# Sequence Variation at a Nanobody Interface with Photosystem Reaction Center Subunit H

## Target, site and starting point

An aspartate in a loop is the most distinctive feature of the site considered here, an acidic residue set close to a largely hydrophobic surface. It belongs to photosystem reaction center subunit H from a Halobacteriales archaeon, and the sequence used may be one domain of the protein.

Target sequence: MTDILAQNLIEKGVMRNDGKEMGTLENITVDLQTGKLESIVVRPKEDIVQSDFEGYDKNSEGNFLVPVGLVESVTDNIMVKDIKELMS

The binder is a nanobody of 117 residues.

Starting binder sequence: QVQLVESGGGLVQPGGSLRLSCAASRSILSSILVGWYRQAPGKERESVASHINRSGIKYADSVKGRFTISRDNAKNTVYLQMNSLKPEDTAVYYCTTIARSDLERSWGQGTQVTVSS

The two are predicted to dock like this:
Amino acid sequence: MTDILAQNLIEKGVMRNDGKEMGTLENITVDLQTGKLESIVVRPKEDIVQSDFEGYDKNSEGNFLVPVGLVESVTDNIMVKDIKELMS
Amino acid sequence: QVQLVESGGGLVQPGGSLRLSCAASRSILSSILVGWYRQAPGKERESVASHINRSGIKYADSVKGRFTISRDNAKNTVYLQMNSLKPEDTAVYYCTTIARSDLERSWGQGTQVTVSS
Repeated sequence: MTDILAQNLIEKGVMRNDGKEMGTLENITVDLQTGKLESIVVRPKEDIVQSDFEGYDKNSEGNFLVPVGLVESVTDNIMVKDIKELMS
Repeated sequence: QVQLVESGGGLVQPGGSLRLSCAASRSILSSILVGWYRQAPGKERESVASHINRSGIKYADSVKGRFTISRDNAKNTVYLQMNSLKPEDTAVYYCTTIARSDLERSWGQGTQVTVSS
């Protein structure tokens, strides 16, 4: 597993594995009780199709809160799973 | 690590009602999914009701209109209201959660629901 500095992730594109563009990474949250990373904060792409991204929580600024467990890989982009996969 | 304890199971006649409760050892706000599964003898465990994030509620077709999932975040408790119970609802009911941080699923020990005349 390769470590990466959090500052190097800022402004990376965030995409779902199905090819839908979600936005750009703005920040990462931490669960203070466990010290574990909890969510990535994603600033939505301009002209995003809202119905494609139902089910994700948003913060007060309108950014998505995507659980870090949905992050599948980090390459040129941060690749995330569809949250609907948790319903099965 | 979340510990889950179910209660409220029992023996009930067809057409009756039960309310199951699931007490969590830690805030259920740290869970992306809370839900209920059941397993009848000789059958695979099946999803009954799930509550994902703020707005996502899904029921199995066999329980729609009869069962209602709800939660009380202040009490760290998830509920399943079961109405119009049928013999085919007889099963062990398990509470489950999925954590936001790593998608780890936790299970309760289960509570028996028996619907019989």

Numbering is sequential along each chain, not an antibody scheme. The aspartate is target Asp57, in the loop Glu54 to Asp57. Around it lie strand residues Glu38, Ser39 and Leu65 to Pro67, helical residues Gly69, Leu70, Ile83, Lys84, Leu86 and Met87, and finally Ser88. Everything reported below, structures and outcomes alike, is computed; nothing has been measured. The starting binder has no confidently modelled pose, so its own contacts cannot be described. It serves as the first reference, and each variant is compared with the best design so far.

## 1. p.Arg54Ser

The first substitution replaces a long, positively charged side chain in CDR2 of the binder with a small polar one. What Arg54 touches is unknown, for want of a reliable pose. I'd call p.Arg54Ser a predicted winner for binding the target, and it becomes the reference. In the modelled complex, Ser54 hydrogen-bonds to target Asp57 through both its backbone and its side chain. A small hydroxyl probably suits this spot, although the missing earlier pose prevents a direct comparison.

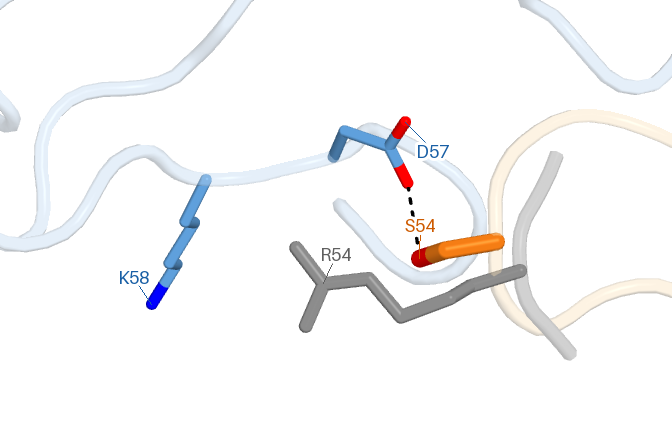
Close-up of p.Arg54Ser with target residues Asp57 and Lys58; the old side chain is gray, the new one orange and the target blue. Only one of the repeated predictions is pictured each time, with dashes for its possible hydrogen bonds; the text counts only contacts that most of the models share.

## 2. p.Ile52Ser

Ile52, also in CDR2, rests against target Leu86 and Met87 in the reference. The substitution puts a short polar side chain in its place. Benchmarked against the reference, the p.Ile52Ser variant is predicted to rank far lower for binding, and Ile52 is retained. The model no longer yields a trustworthy pose, so no new contacts can be given. The likely reason is that serine offers too little hydrophobic surface to two nonpolar neighbours.

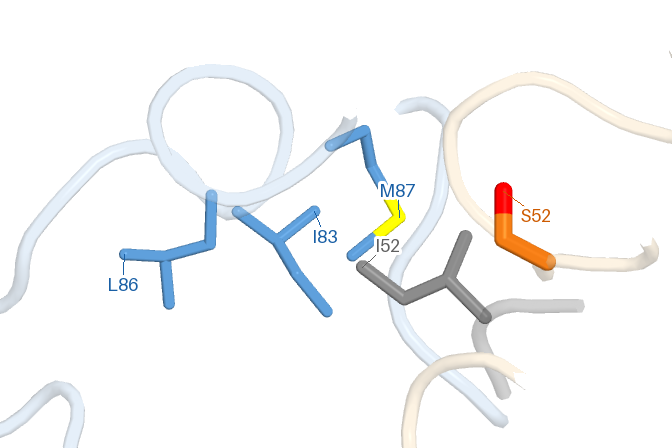
Close-up of p.Ile52Ser with target residues Ile83, Leu86 and Met87.

## 3. p.Asn53Tyr

Next to it in CDR2, the side chain of Asn53 hydrogen-bonds to the backbone of target Gly55 and lies against Asp57. The substitution exchanges its amide for a phenol ring. Carrying p.Asn53Tyr, the complex is predicted to be less stable than the reference, and asparagine stays. Again no reliable pose results. An aromatic ring may simply be a poorer partner than an amide for this polar, acidic loop.

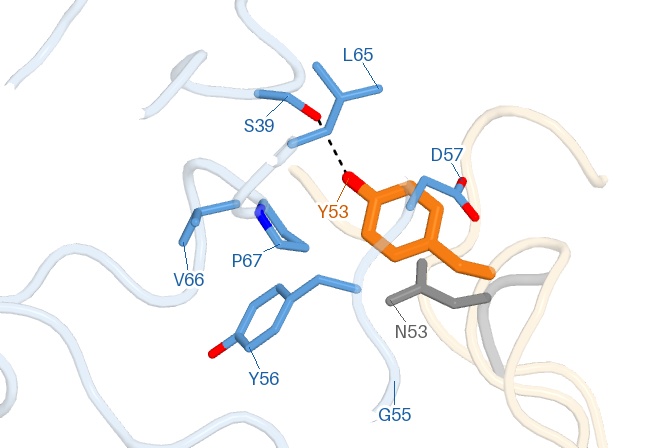
Close-up of p.Asn53Tyr with target residues Ser39, Gly55, Tyr56, Asp57, Leu65, Val66 and Pro67.

## 4. p.Asn53Gln

The same asparagine is now replaced by glutamine, which keeps the amide and lengthens the side chain. The p.Asn53Gln variant is set against the reference, and its predicted binding is found to be about the same; it is not carried forward. Gln53 hydrogen-bonds to the backbone of Asp57 and touches Asp57, Pro67 and Ile83. Elsewhere, binder Leu33 and Ser50 reach Met87 and Ile98 reaches Leu86, while binder Arg100 loses its salt bridge with Asp57. These gains and losses may roughly cancel.

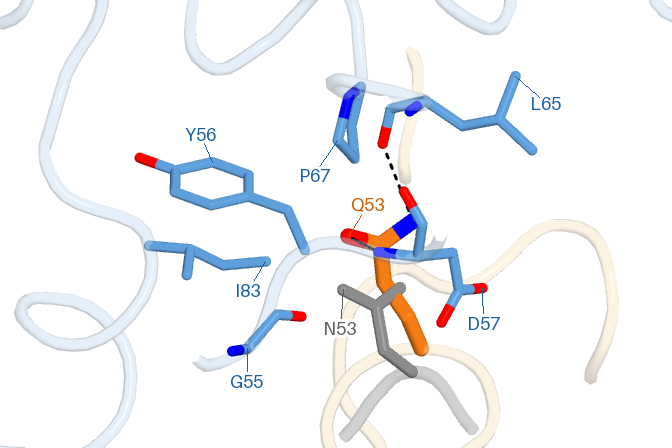
Close-up of p.Asn53Gln with target residues Gly55, Tyr56, Asp57, Leu65, Pro67 and Ile83.

## 5. p.Gly56Leu with p.Arg100Tyr

Two substitutions arrive together. Gly56 in CDR2 makes no steady contact with the target. Arg100 in CDR3 forms a salt bridge with Asp57, lies against Pro67 and shares a backbone-to-backbone hydrogen bond with Gly69. With both changes in place, the binder is predicted to outperform the reference by a wide margin, and the pair is carried forward.

Leu56 now covers parts of Glu54, Gly55, Lys84 and Met87. Tyr100 sits against Glu38 and Pro67 and hydrogen-bonds to Ser39. Leu33 and Ser50 gain contact with Met87, and Ile52 shifts from Leu86 to Gly55, but Ser54 loses both hydrogen bonds to Asp57. Added nonpolar and aromatic surface plausibly outweighs the lost polar contacts, though the two substitutions cannot be credited separately.

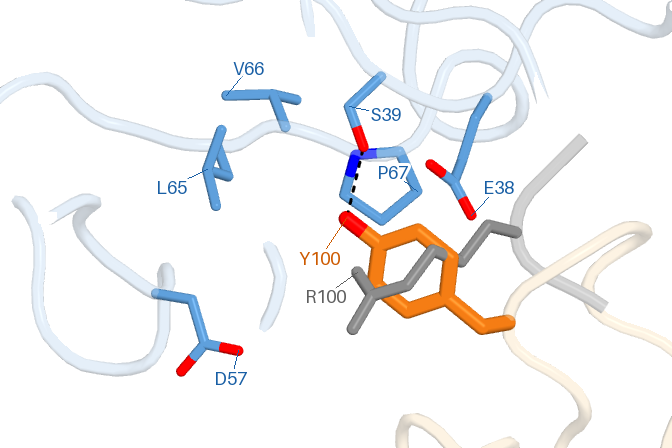
Close-up of p.Arg100Tyr with target residues Glu38, Ser39, Asp57, Leu65, Val66 and Pro67.

## 6. p.Leu56Met

Leu56, touching Glu54, Gly55, Lys84 and Met87 of the target, is exchanged for methionine, another nonpolar side chain but an unbranched one. After p.Leu56Met, the binder is expected to bind much more loosely, and leucine stays. Yet Met56 touches the same four target residues, and Ser54 even regains a hydrogen bond to Asp57. The contacts therefore do not explain the drop; the greater flexibility of methionine is one possible cause.

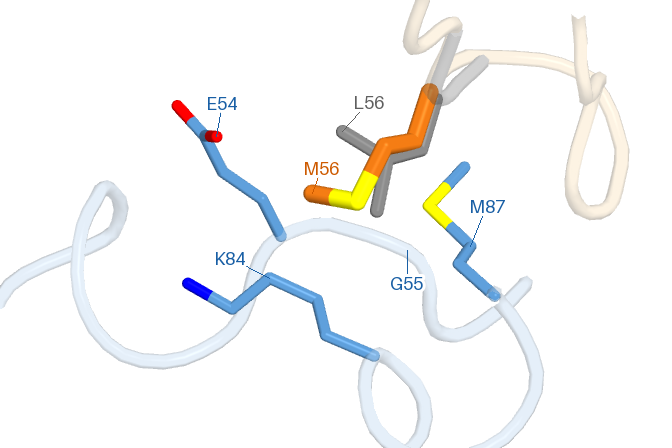
Close-up of p.Leu56Met with target residues Glu54, Gly55, Lys84 and Met87.

## 7. p.Arg105Gly

Near the end of CDR3, the side chain of Arg105 hydrogen-bonds to the backbone of target Leu86. The substitution removes that side chain altogether. I'd call p.Arg105Gly a clear loser for binding the target, as far as the prediction goes, and arginine is kept. Gly105 makes no steady contact. Two further hydrogen bonds vanish: that of binder Tyr37, in the framework, to the backbone of Ser88, and that of Tyr100 to Ser39. Glycine has no side chain with which to replace the lost polar contact, which probably accounts for part of the effect.

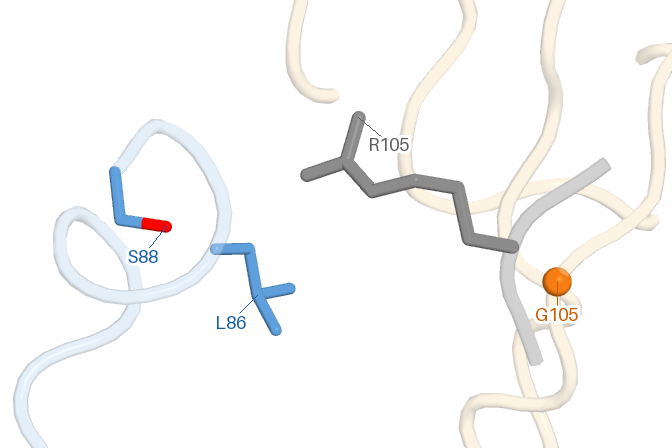
Close-up of p.Arg105Gly with target residues Leu86 and Ser88.

## 8. p.Ala99Pro

Ala99 lies in CDR3 beside Tyr100 but has no steady contact with the target itself. The substitution introduces a proline. Benchmarked against the reference, the p.Ala99Pro variant is predicted to rank lower for binding, and alanine remains. Pro99 makes no steady contact either, so the interface offers no direct explanation. Proline restricts the backbone, and this may disfavour the loop shape that the neighbouring residues need.

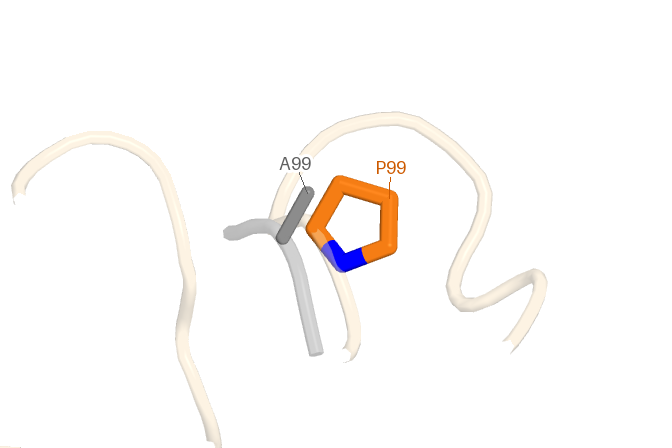
Close-up of p.Ala99Pro, where no target residue is near enough to be drawn.

## 9. p.Asn53Arg

Position 53 is revisited in the current reference, where Asn53 only grazes target Asp57. The substitution brings in a long side chain with a positive charge. Carrying p.Asn53Arg, the complex is predicted to be far more stable than the reference, and the variant becomes the new one. Arg53 forms a salt bridge with Asp57. Opposite charges offer a straightforward reason, one that neither tyrosine nor glutamine could supply at this position.

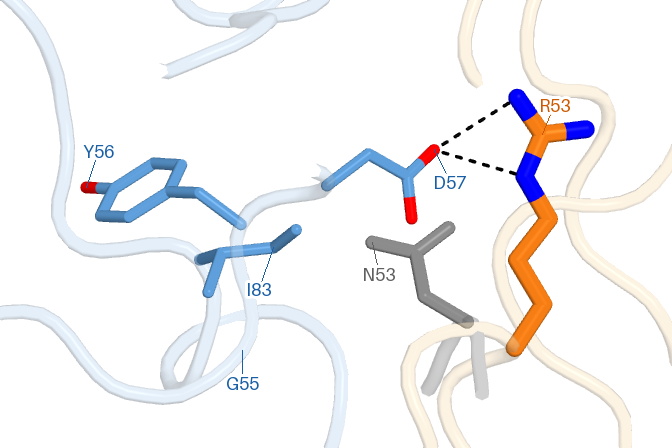
Close-up of p.Asn53Arg with target residues Gly55, Tyr56, Asp57 and Ile83.

## 10. p.Ile52Thr

Ile52 now touches target Gly55, Ile83 and Met87. Threonine keeps a branched side chain but is smaller and carries a hydroxyl. The p.Ile52Thr variant is set against the reference, and its predicted binding is found to be inferior; isoleucine stays. Thr52 retains only Met87. Ser54 gains contact with Gly55, while binder Ile32 loses Leu86. As with serine at this position, the reduced hydrophobic surface is the likely weakness.

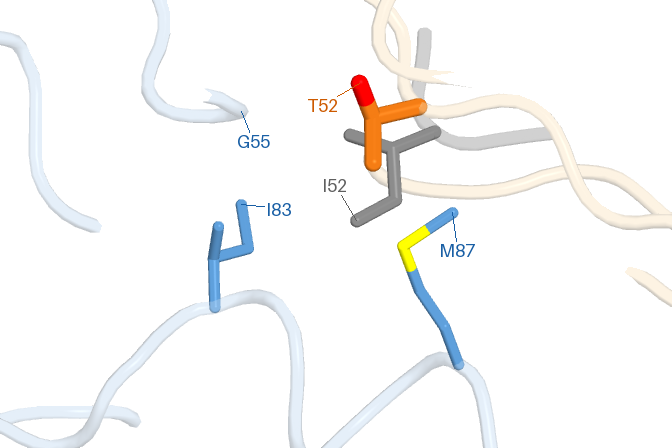
Close-up of p.Ile52Thr with target residues Gly55, Ile83 and Met87.

## 11. p.Leu103Tyr

In CDR3, Leu103 lies against target Gly69 and Leu70. The substitution offers a larger, aromatic side chain with a hydroxyl. With p.Leu103Tyr in place, the binder is predicted to underperform the reference badly, and leucine is retained. Tyr103 touches Pro67 and Gly69 and hydrogen-bonds to the backbone of Gly69, but gives up Leu70. Ile52 also loses Gly55, and Tyr100 loses both Glu38 and its hydrogen bond to Ser39. The bulkier side chain may disturb its neighbours more than its new hydrogen bond repays.

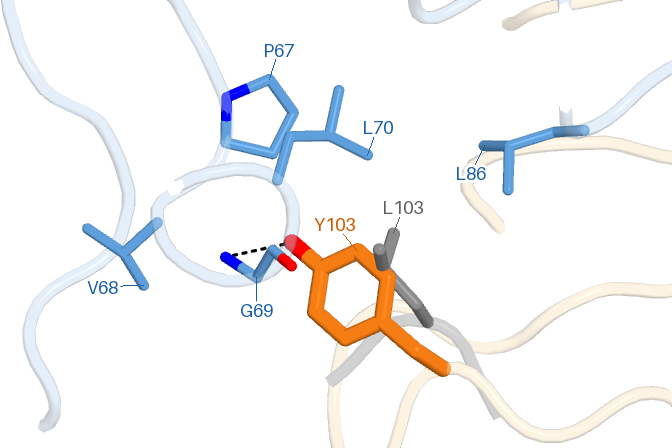
Close-up of p.Leu103Tyr with target residues Pro67, Val68, Gly69, Leu70 and Leu86.

## 12. p.Lys58Asp

Lys58, in CDR2, touches target Met87. The substitution reverses its charge. After p.Lys58Asp, the binder is expected to bind about as before, and the reference is unchanged. Asp58 still touches Met87. Since methionine is uncharged, the sign of the charge opposite it probably matters little.

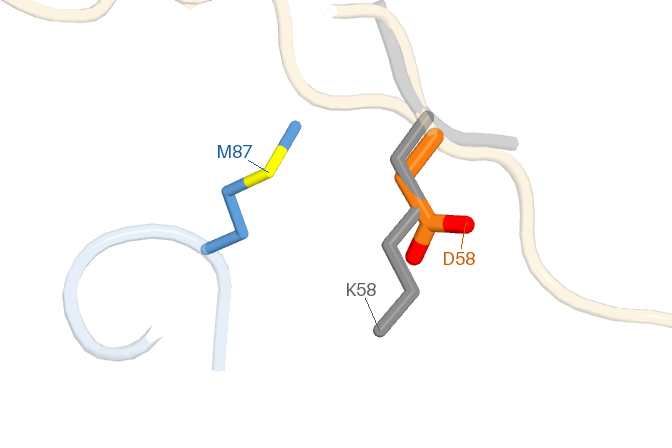
Close-up of p.Lys58Asp with target residue Met87.

## 13. p.Ile32Lys

Ile32, in CDR1, lies against target Ile83 and Leu86. The substitution replaces it with a long, charged side chain. I'd call p.Ile32Lys a marked loser for binding the target, by prediction, and isoleucine stays. Lys32 has no steady contact, although binder Ser101 gains a backbone-to-backbone hydrogen bond with Gly69. A positive charge is probably a poor match for two aliphatic residues.

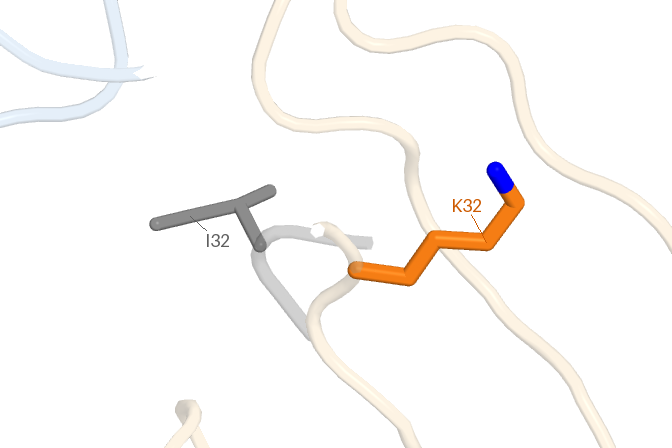
Close-up of p.Ile32Lys, with the old binder laid onto the new pose and no target residue near enough to be drawn.

## 14. p.Tyr100Trp

Tyr100 touches target Glu38 and Pro67 and hydrogen-bonds to Ser39. Tryptophan keeps the aromatic character in a larger side chain. Benchmarked against the reference, the p.Tyr100Trp variant is predicted to rank lower for binding, so tyrosine remains. Trp100 nevertheless keeps all three contacts and adds Asp57 and Leu65, while Ile32 gains Pro67 and Ser54 gains Gly55. The contact picture does not explain the result; the extra bulk may carry a cost it does not show.

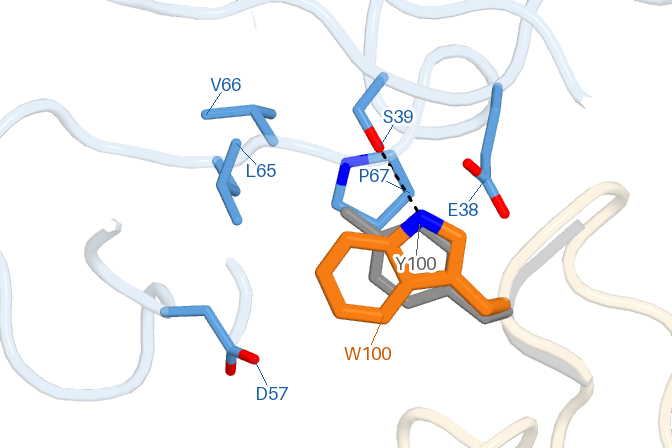
Close-up of p.Tyr100Trp with target residues Glu38, Ser39, Asp57, Leu65, Val66 and Pro67.

## 15. p.Leu33Phe with p.Leu103Ile

This variant joins a CDR1 substitution to one in CDR3. Leu33 touches target Leu86 and Met87, and Leu103 touches Gly69 and Leu70. Carrying both changes, the complex is predicted to be far less stable than the reference, and both leucines stay. Phe33 keeps its two partners, and Ile103 adds Pro67 and Leu86 to its own. Ser101 also gains contact with Glu38 and a backbone-to-backbone hydrogen bond with Gly69. Nothing in these contacts accounts for the loss, nor can it be assigned to either substitution.

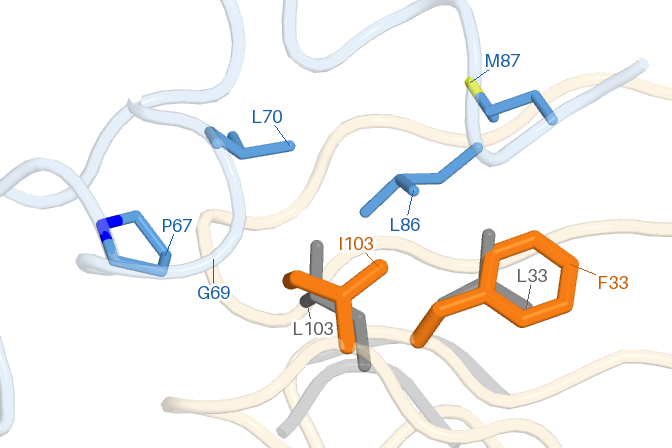
Close-up of p.Leu33Phe and p.Leu103Ile with target residues Pro67, Gly69, Leu70, Leu86 and Met87.

## 16. p.Ile57Leu with p.Lys58Met

Two neighbouring CDR2 residues change together. Ile57 makes only marginal contact with target Met87, which Lys58 touches more firmly. The double variant is set against the reference, and its predicted binding is found to be inferior; neither substitution is kept. Leu57 has no steady contact, while Met58 still touches Met87. Ser101 gains contact with Glu38 and a backbone-to-backbone hydrogen bond with Gly69, but the side chain of Ser54 loses its hydrogen bond to the backbone of Gly55. That lost polar contact may contribute, though the two changes remain entangled.

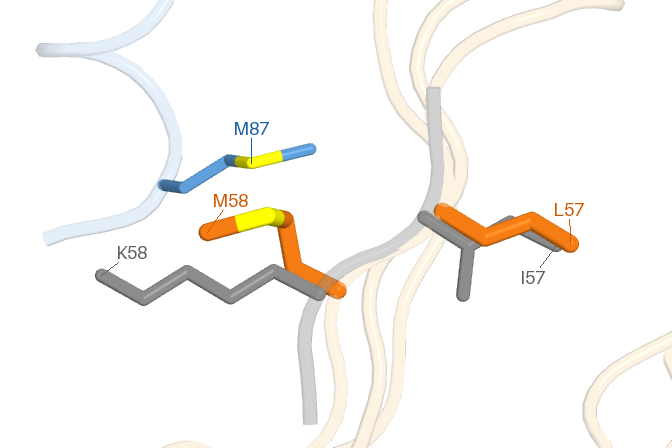
Close-up of p.Ile57Leu and p.Lys58Met with target residue Met87.

## The resulting design

The best design overall is the p.Asn53Arg variant, which also carries p.Arg54Ser, p.Gly56Leu and p.Arg100Tyr. It is predicted to bind far better than the starting binder, and its modelled interface is confident.

Final binder sequence: QVQLVESGGGLVQPGGSLRLSCAASRSILSSILVGWYRQAPGKERESVASHIRSSLIKYADSVKGRFTISRDNAKNTVYLQMNSLKPEDTAVYYCTTIAYSDLERSWGQGTQVTVSS

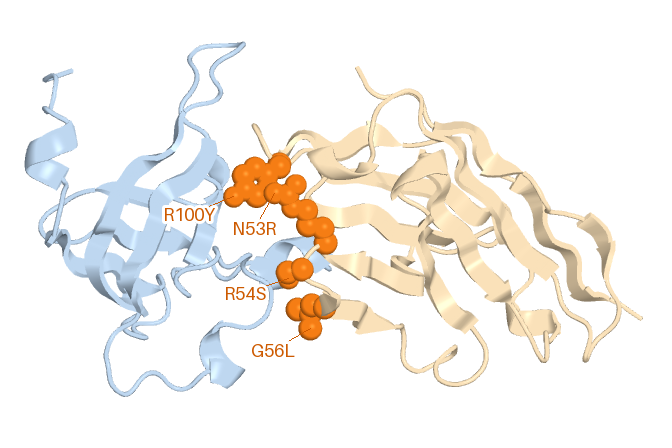
The whole final complex, with the target pale blue, the binder pale orange and the side chains that differ from the start shown as orange spheres.

## What this target asks of a binder

The predictions favor a binder that pairs a hydrophobic core with a few well-placed polar contacts. Ile52 and Ile32 serve the nonpolar surface around Ile83, Leu86 and Met87. At position 52, serine and threonine both fare worse, and at 32 a lysine does, so polar or charged replacements are best avoided there. Leucine is favored over methionine at 56, and over tyrosine at 103. Isoleucine at 103 and phenylalanine at 33 are tested only together, which leaves their separate effects open.

Opposite Asp57, position 53 favors a positive charge: arginine surpasses asparagine, glutamine merely equals it and tyrosine falls short. Charge is not welcome everywhere near this loop, however, since serine is preferred to arginine at 54. At position 100, tyrosine is favored over tryptophan, but its advantage over arginine is inseparable from the arrival of Leu56.

Arg105 deserves to be kept for its hydrogen bond to the backbone of Leu86, and proline is best avoided at 99. Position 58 tolerates either charge, while methionine there is tested only alongside a change at 57. Finally, several losses occur with contacts intact or even increased, so a longer list of contacts is no guarantee of better predicted binding.